Changing a nanobody against ribonuclease P protein

The target was the ribonuclease P protein component from Erysipelotrichia.

Target sequence: MKKELRVKTNEEFQKIITCGKCKTSHSFVMCYYPTEKERDRIGISVGKKIGNAVIRNKVKRQVRMMVQQSCNFKTGYDYIFIVRTNYLKFDYQKNKNDLSRLYNSVYNR

Starting nanobody, numbered sequentially along the chain: EVQLVESGGGVVQPGGSLRLSCVASRIDYILSRVAWYRQTPGNQRDWLATITEDDKTNYADSVKGRFTVSRDNAKNTVYLQMNSLRPEDTALYYCRDVFENYWGQGTLVTVSS

Predicted complex (target, then binder):
Amino acid sequence: MKKELRVKTNEEFQKIITCGKCKTSHSFVMCYYPTEKERDRIGISVGKKIGNAVIRNKVKRQVRMMVQQSCNFKTGYDYIFIVRTNYLKFDYQKNKNDLSRLYNSVYNR
Amino acid sequence: EVQLVESGGGVVQPGGSLRLSCVASRIDYILSRVAWYRQTPGNQRDWLATITEDDKTNYADSVKGRFTVSRDNAKNTVYLQMNSLRPEDTALYYCRDVFENYWGQGTLVTVSS
Repeated sequence: MKKELRVKTNEEFQKIITCGKCKTSHSFVMCYYPTEKERDRIGISVGKKIGNAVIRNKVKRQVRMMVQQSCNFKTGYDYIFIVRTNYLKFDYQKNKNDLSRLYNSVYNR
Repeated sequence: EVQLVESGGGVVQPGGSLRLSCVASRIDYILSRVAWYRQTPGNQRDWLATITEDDKTNYADSVKGRFTVSRDNAKNTVYLQMNSLRPEDTALYYCRDVFENYWGQGTLVTVSS
């Protein structure tokens, strides 16, 4: 995922998660907020309840890969994917399918 | 499954104060990042304040200086202290666990003379 497609600042992150709309799946909370930029940006949040730093970094890398495979970055929104603790109960493919269904529920493409 | 539970709402005069509480429905669920919202009939929920898992706080301009969010980790409770209340603060108040997106049913605050 290119750096220009990432939510970069804590302030941008907080605006999306507090002021945006959020949908919940088994493994994710997806918050989204309209963007005025030409391309959508995506942020990933992996909280301390998920595990230690090694585990959180592994999960973050996995979710980045899922986003690259599932999202088209041309929807008019910025997104934050928050990983729920349920993520750990499912394998990569099930979590990817879950993310894809959640993302497509806002934007049918 | 976890729900949040708000309490402390009621009727208060303009200029008065109230303290709202937020707890989880399960005693073993530890609150992490909690945000407060309010809603008037026919409108969307408005964000008011957030307390992070590291006890950092942030406020909407409309309540800054009047409202304070805090946490008591020993009681696993988050509070919203509301001072200098105005009639326009009349609303249903909700807390939200941001990372799991758990909500409560709300507690009603009415500010009237």

All structures and binding effects described here were computed, and none were measured.

The first mutant carried T50Y in the nanobody's CDR2, where threonine only grazed T18 of the target. The change was expected to enhance affinity. Tyrosine packed against both Q14 and T18, on one target helix, probably because its ring reached a surface that the short threonine left mostly uncovered. This mutant became the reference, the best design so far and the basis for further changes.

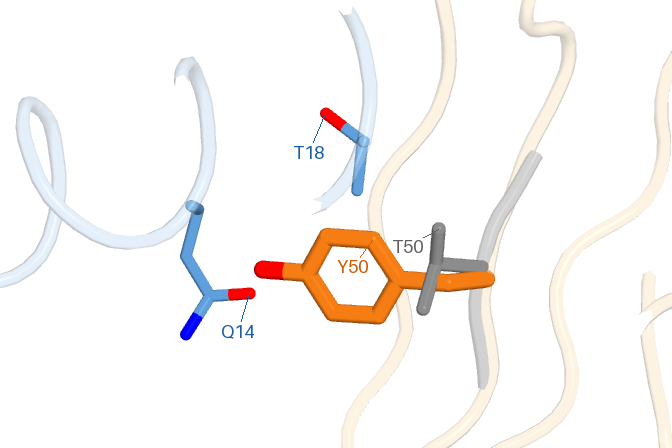
T50Y beside target Q14 and T18, with the old side chain in gray, the new one in orange and target residues in blue. Here and below, any dashes link polar atoms that lie close in one sampled model; some don't hold up in repeat predictions, and the text doesn't count them.

N101S shortened a CDR3 residue that hydrogen-bonded to target T24 and packed against target V29, both in strands. The modelled interface deteriorated sharply, and the nanobody could no longer be placed reliably on the target. Serine can form hydrogen bonds too, but it may have been too short to serve both partners. Asparagine was kept.

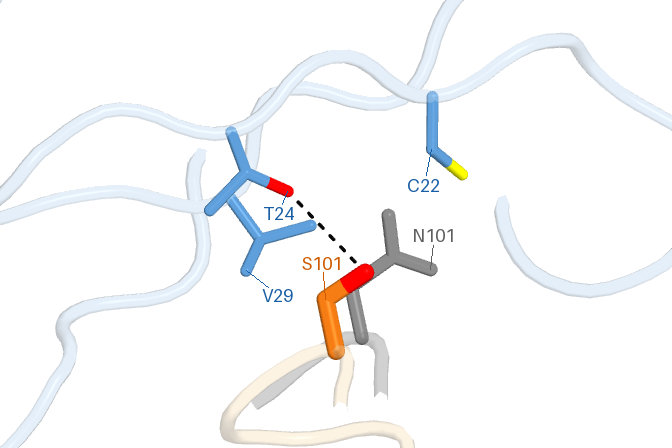
N101S with target C22, T24 and V29.

S32K/Y50H/E53P replaced the new tyrosine along with two lightly engaged residues: S32 in CDR1 brushed target K49, and E53 in CDR2 brushed target K48. Affinity was expected to fall substantially, and no dependable binding pose emerged. Adding positive charge and removing negative charge near two lysines could have been unfavorable, as could the smaller ring or the rigid proline. Their effects could not be separated, and none was retained.

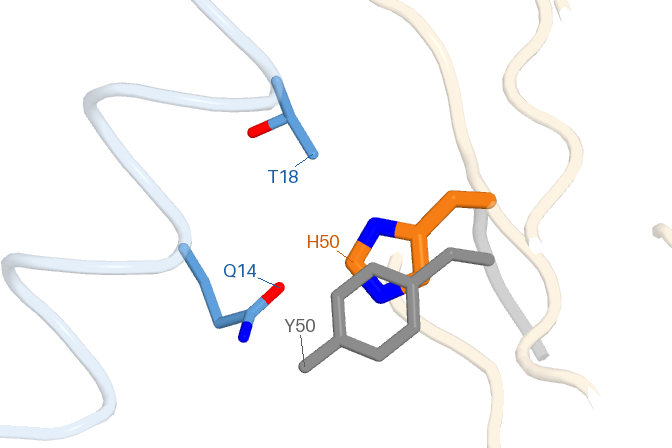
Y50H with target Q14 and T18.

The next mutant was D54N/R96E/N101T. In the reference, D54 of CDR2 formed a salt bridge with target K48, R96 of CDR3 hydrogen-bonded to the backbone of target I17, and N101 contacted target T24 and V29. The modelled interaction became much weaker, with no well-defined pose. Any of the changes might have contributed, since asparagine lacks aspartate's charge, glutamate cannot normally donate a hydrogen bond to a backbone carbonyl, and threonine has less reach than asparagine. The reference stood.

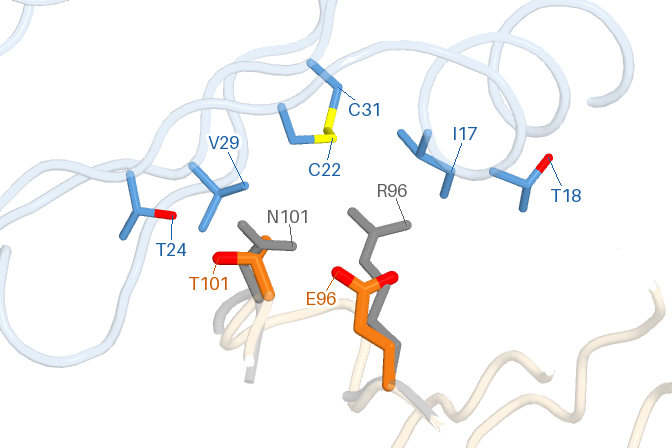
N101T and R96E, overlaid on the reference pose, with target I17, T18, C22, T24, V29 and C31.

I30V trimmed a CDR1 residue that made a backbone hydrogen bond to target K49. Expected affinity was essentially unchanged. Valine kept the bond, which suggested that isoleucine's extra carbon mattered little to this contact. The reference retained I30.

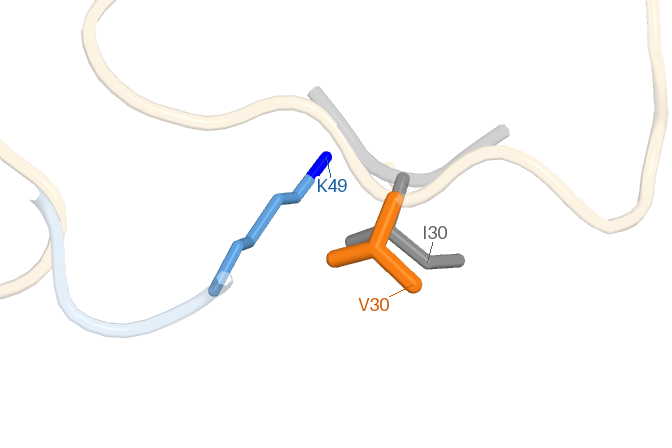
I30V with target K49.

Y29S/Y50H/E100Y altered all three CDRs. The nanobody's Y29 lay lightly against target K49, and Y50 covered target Q14 and T18. E100 packed against target R84, formed a salt bridge with it and hydrogen-bonded to the backbone of target T85. The modelled interface deteriorated severely, leaving the binding orientation uncertain. Removing the charge opposite R84 was a plausible cause, although two tyrosines were lost at the same time. The mutant was discarded.

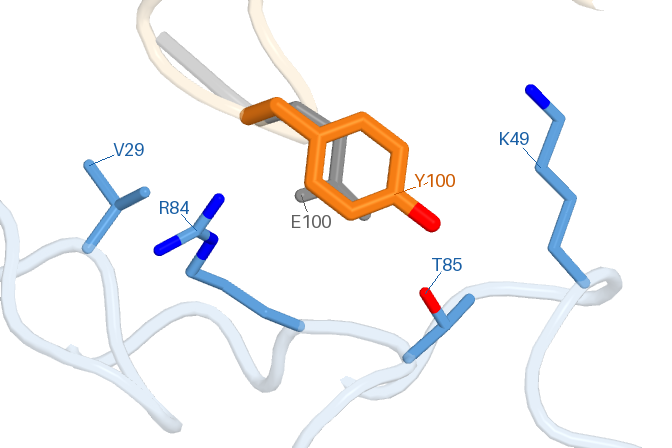
E100Y, overlaid on the reference pose, with target V29, K49, R84 and T85.

Y102W enlarged a CDR3 residue that made only marginal contact with target R84. This was expected to reduce affinity. Tryptophan found no consistent partner, and other contacts disappeared: the hydrogen bond from nanobody R33 to target Q14, the packing of Y50 on target T18, and the bond from E100 to the target T85 backbone. The bulkier ring may have shifted how the nanobody sat, so tyrosine stayed.

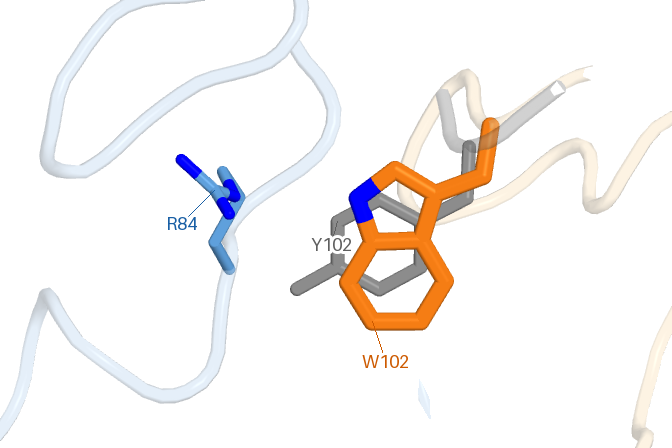
Y102W with target R84.

I30V/E100N/N101S combined changes at the backbone contact with target K49, the salt bridge to target R84, and the contact with target T24 and V29. The modelled interaction weakened greatly, and no credible pose was found. I30V alone had been neutral, whereas N101S alone had been very damaging and could have accounted for this result. The mutant therefore revealed little about E100N, and it was dropped.

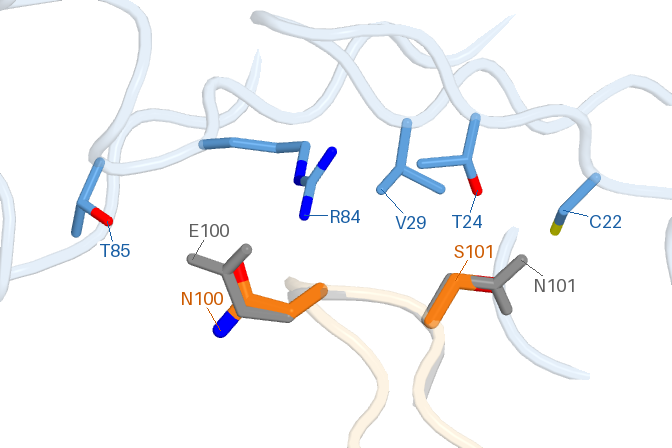
E100N and N101S, overlaid on the reference pose, with target C22, T24, V29, R84 and T85.

E100R reversed the charge of the glutamate that engaged target R84 and T85. A large reduction in affinity was expected, and the model no longer settled on a binding pose. Arginine would have faced another arginine, replacing attraction with likely repulsion. Together with the earlier tyrosine and asparagine mutants, this pointed to a need for negative charge here, and E100 remained.

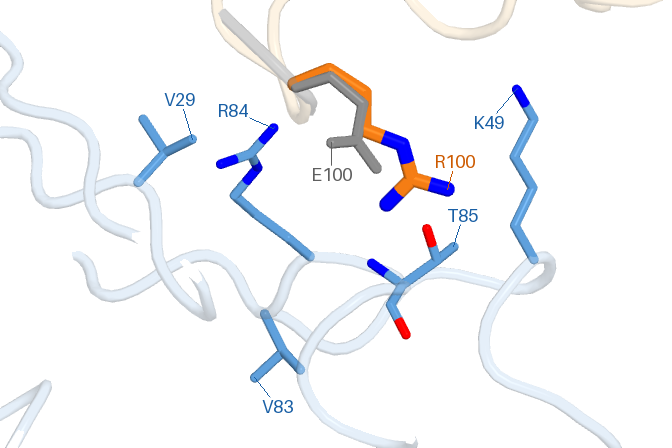
E100R with target V29, K49, V83, R84 and T85.

R96K exchanged one positive residue for another at the hydrogen bond to the target I17 backbone. The modelled interface deteriorated markedly, to the point that the nanobody's placement was unreliable. Charge alone was evidently insufficient. Arginine's longer reach and flat array of hydrogen-bond donors probably suited this backbone better than lysine's single amino group, and arginine was retained.

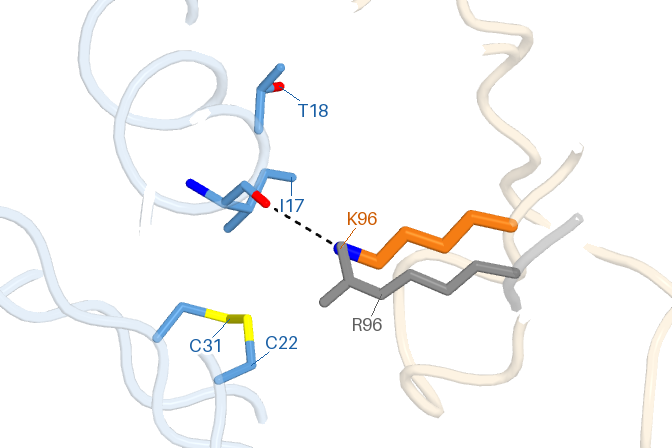
R96K with target I17, T18, C22 and C31.

In I30F/R33K/Y50S, the replaced residues had supplied the backbone bond to target K49, a CDR1 hydrogen bond to target Q14, and the packing on target Q14 and T18, respectively. The modelled interaction was far weaker and yielded no convincing pose. Phenylalanine might have crowded CDR1, while the other changes could have loosened the hold on the helix. No single cause was identifiable, and the reference was unchanged.

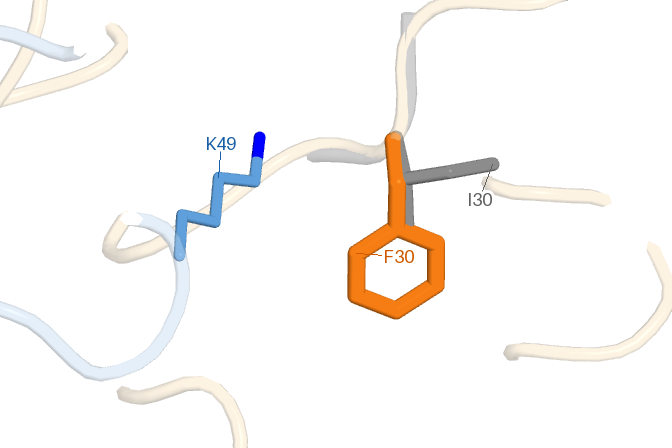
I30F, overlaid on the reference pose, with target K49.

N58Y changed a CDR2 residue that had no persistent contact with the target. It was expected to enhance affinity greatly. The tyrosine packed against target Q14, and nearby framework residues gained packing too, W47 on Q14 and Y37 on target T18. Nanobody R33 switched its hydrogen bond from Q14 to target S45, while F99 lost its packing on target I82. The added ring seemed to complete an aromatic surface that seated the helix more snugly. This mutant became the reference.

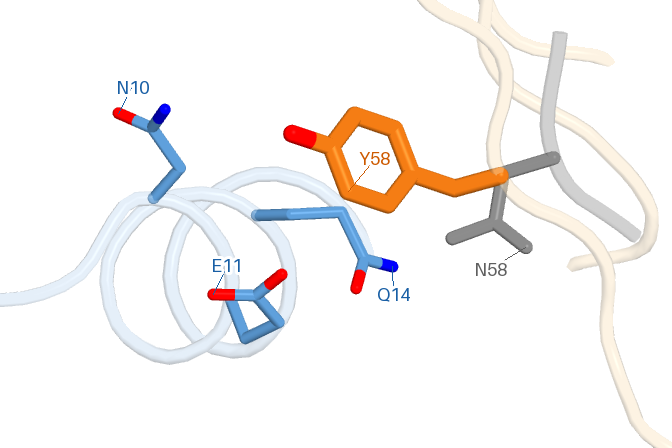
N58Y with target N10, E11 and Q14.

Y29N/Y50L/Y102F replaced three nanobody tyrosines. Y29 now hydrogen-bonded to target K49, Y50 packed on target Q14 and T18, and Y102 skimmed target R84. The modelled interface became much worse. N29 lost the hydrogen bond, L50 packed only on Q14, and F102 remained peripheral. F99 regained target I82, but the contacts that Y37, W47 and R33 had gained with N58Y were lost. Poorer seating of the helix was a possible explanation, though it could not be assigned to one change. The mutant was set aside.

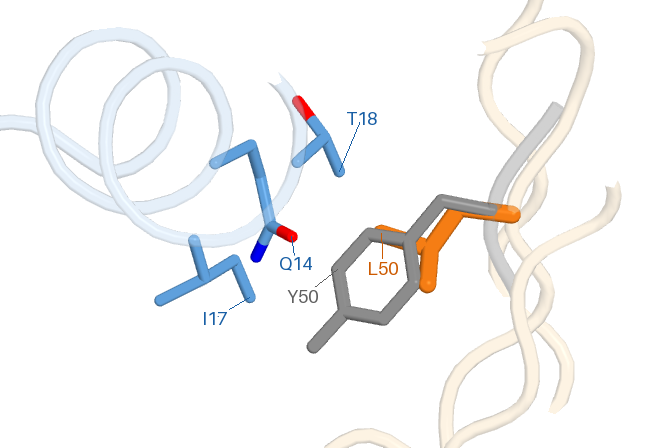
Y50L with target Q14, I17 and T18.

Y58L put an aliphatic side chain in place of the ring packed against target Q14. The modelled interaction got weaker. Leucine still packed on Q14, and Y50 gained a hydrogen bond to it, but W47 lost its packing there and F99 lost contact with target G47. A broad, flat ring probably supported the surrounding interface better than a branched chain did. Y58 was kept.

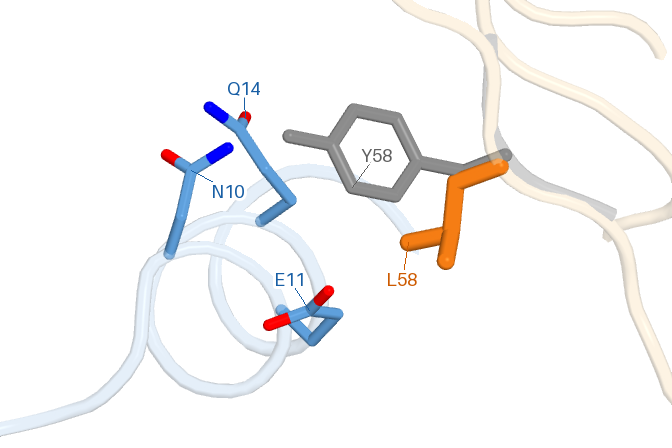
Y58L with target N10, E11 and Q14.

Y58R replaced the same ring on target Q14 with a long, charged side chain. Affinity was expected to drop steeply. Arginine formed a salt bridge with target E11, R33 and Y50 hydrogen-bonded to Q14, and F99 packed on target I82. However, position 58 and W47 no longer packed on Q14, Y37 stopped packing on target T18, and R33 released target S45. The new polar contacts apparently did not make up for the lost packing, and the reference stayed in place.

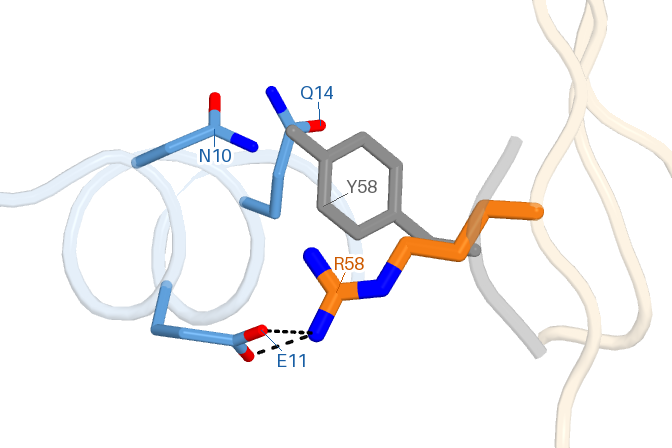
Y58R with target N10, E11 and Q14.

R33N/Y50T/Y58F changed the arginine bonded to target S45, the tyrosine on target Q14 and T18, and the other tyrosine on Q14. The modelled interaction remained about as strong. F58 preserved the packing on Q14, whereas T50 made only faint contact and N33 made none that lasted. W47 lost its packing on Q14, and F99 traded target K49 and I50 for I82. The ring at 58 thus appeared to matter more than its hydroxyl, and Y50 was dispensable in this combination, although gains and losses may have cancelled. The changes were not adopted.

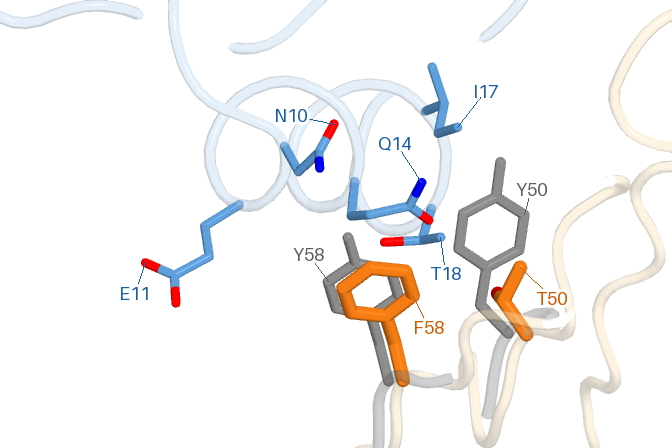
Y50T and Y58F with target N10, E11, Q14, I17 and T18.

Y29N/R33S/F99T replaced the CDR1 residues that hydrogen-bonded to target K49 and S45, along with the CDR3 phenylalanine packed against target G47, K49, I50 and T85. The modelled interface improved. N29 only brushed K49, S33 had no stable partner, and T99 packed against target I82. These sparser contacts did not explain the gain. Smaller side chains may have eased crowding, but none was tested alone. All three changes were carried into the new reference.

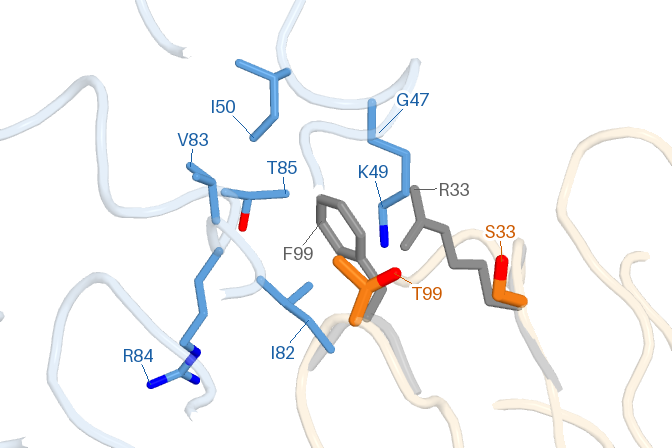
F99T and R33S with target G47, K49, I50, I82, V83, R84 and T85.

R96W introduced a large ring in place of the arginine bonded to the target I17 backbone. This was expected to reduce affinity considerably. Tryptophan packed against target I17 and C22 but did not keep the hydrogen bond. W47 also lost its packing on target C19, and E100 lost its hydrogen bonds to target T85. As with lysine, the result suggested that arginine's particular geometry was hard to replace, and the mutant was rejected.

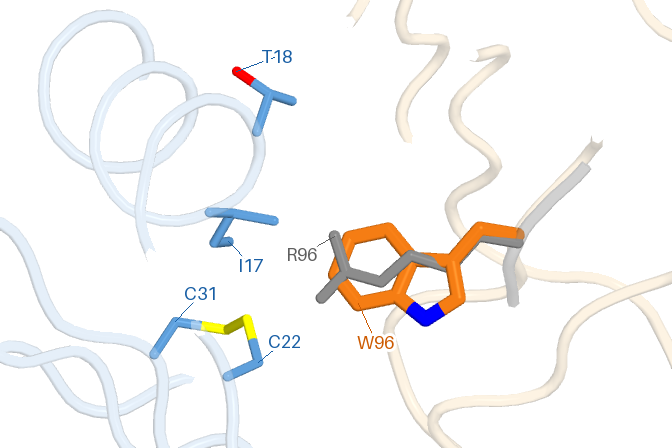
R96W with target I17, T18, C22 and C31.

The best design overall carried Y29N/R33S/T50Y/N58Y/F99T. It had a confidently modelled interface and was expected to bind much more strongly than the starting nanobody.

Its sequence was: EVQLVESGGGVVQPGGSLRLSCVASRIDNILSSVAWYRQTPGNQRDWLAYITEDDKTYYADSVKGRFTVSRDNAKNTVYLQMNSLRPEDTALYYCRDVTENYWGQGTLVTVSS

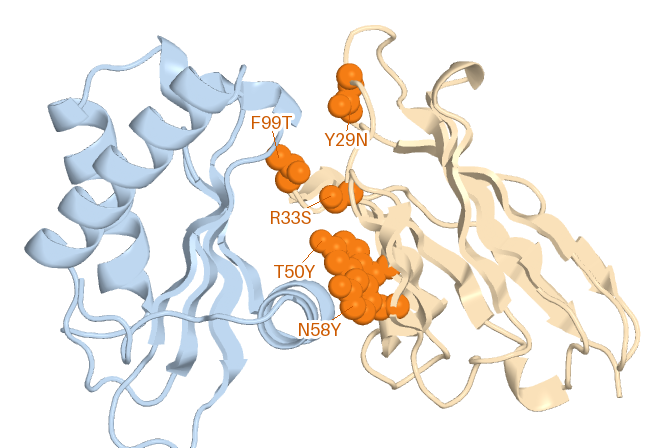
The whole final complex, with the target in pale blue, the nanobody in pale orange and side chains that differ from the start as orange spheres.

For this target, the predictions favored aromatic cover over the helix bearing Q14 and T18, supplied by nanobody Y37, W47, Y58 and, less critically, Y50. Position 58 did best with a ring. In CDR3, they favored arginine at 96 for the target I17 backbone, glutamate at 100 for target R84 and T85, and asparagine at 101 for target T24 and V29. Between these, V98 and T99 packed on target I17 and I82. At the target's lysines, the best design kept E53 and D54 against K48 and a backbone bond from position 30 to K49, although the acidic pair was never tested separately. Smaller residues at 29, 33 and 99 were favored as a group.

The predictions argued against lysine or tryptophan at 96, positive charge at 100, a shorter side chain at 101, tryptophan at 102, and trading the ring at 58 for leucine or arginine, even when that trade created a salt bridge.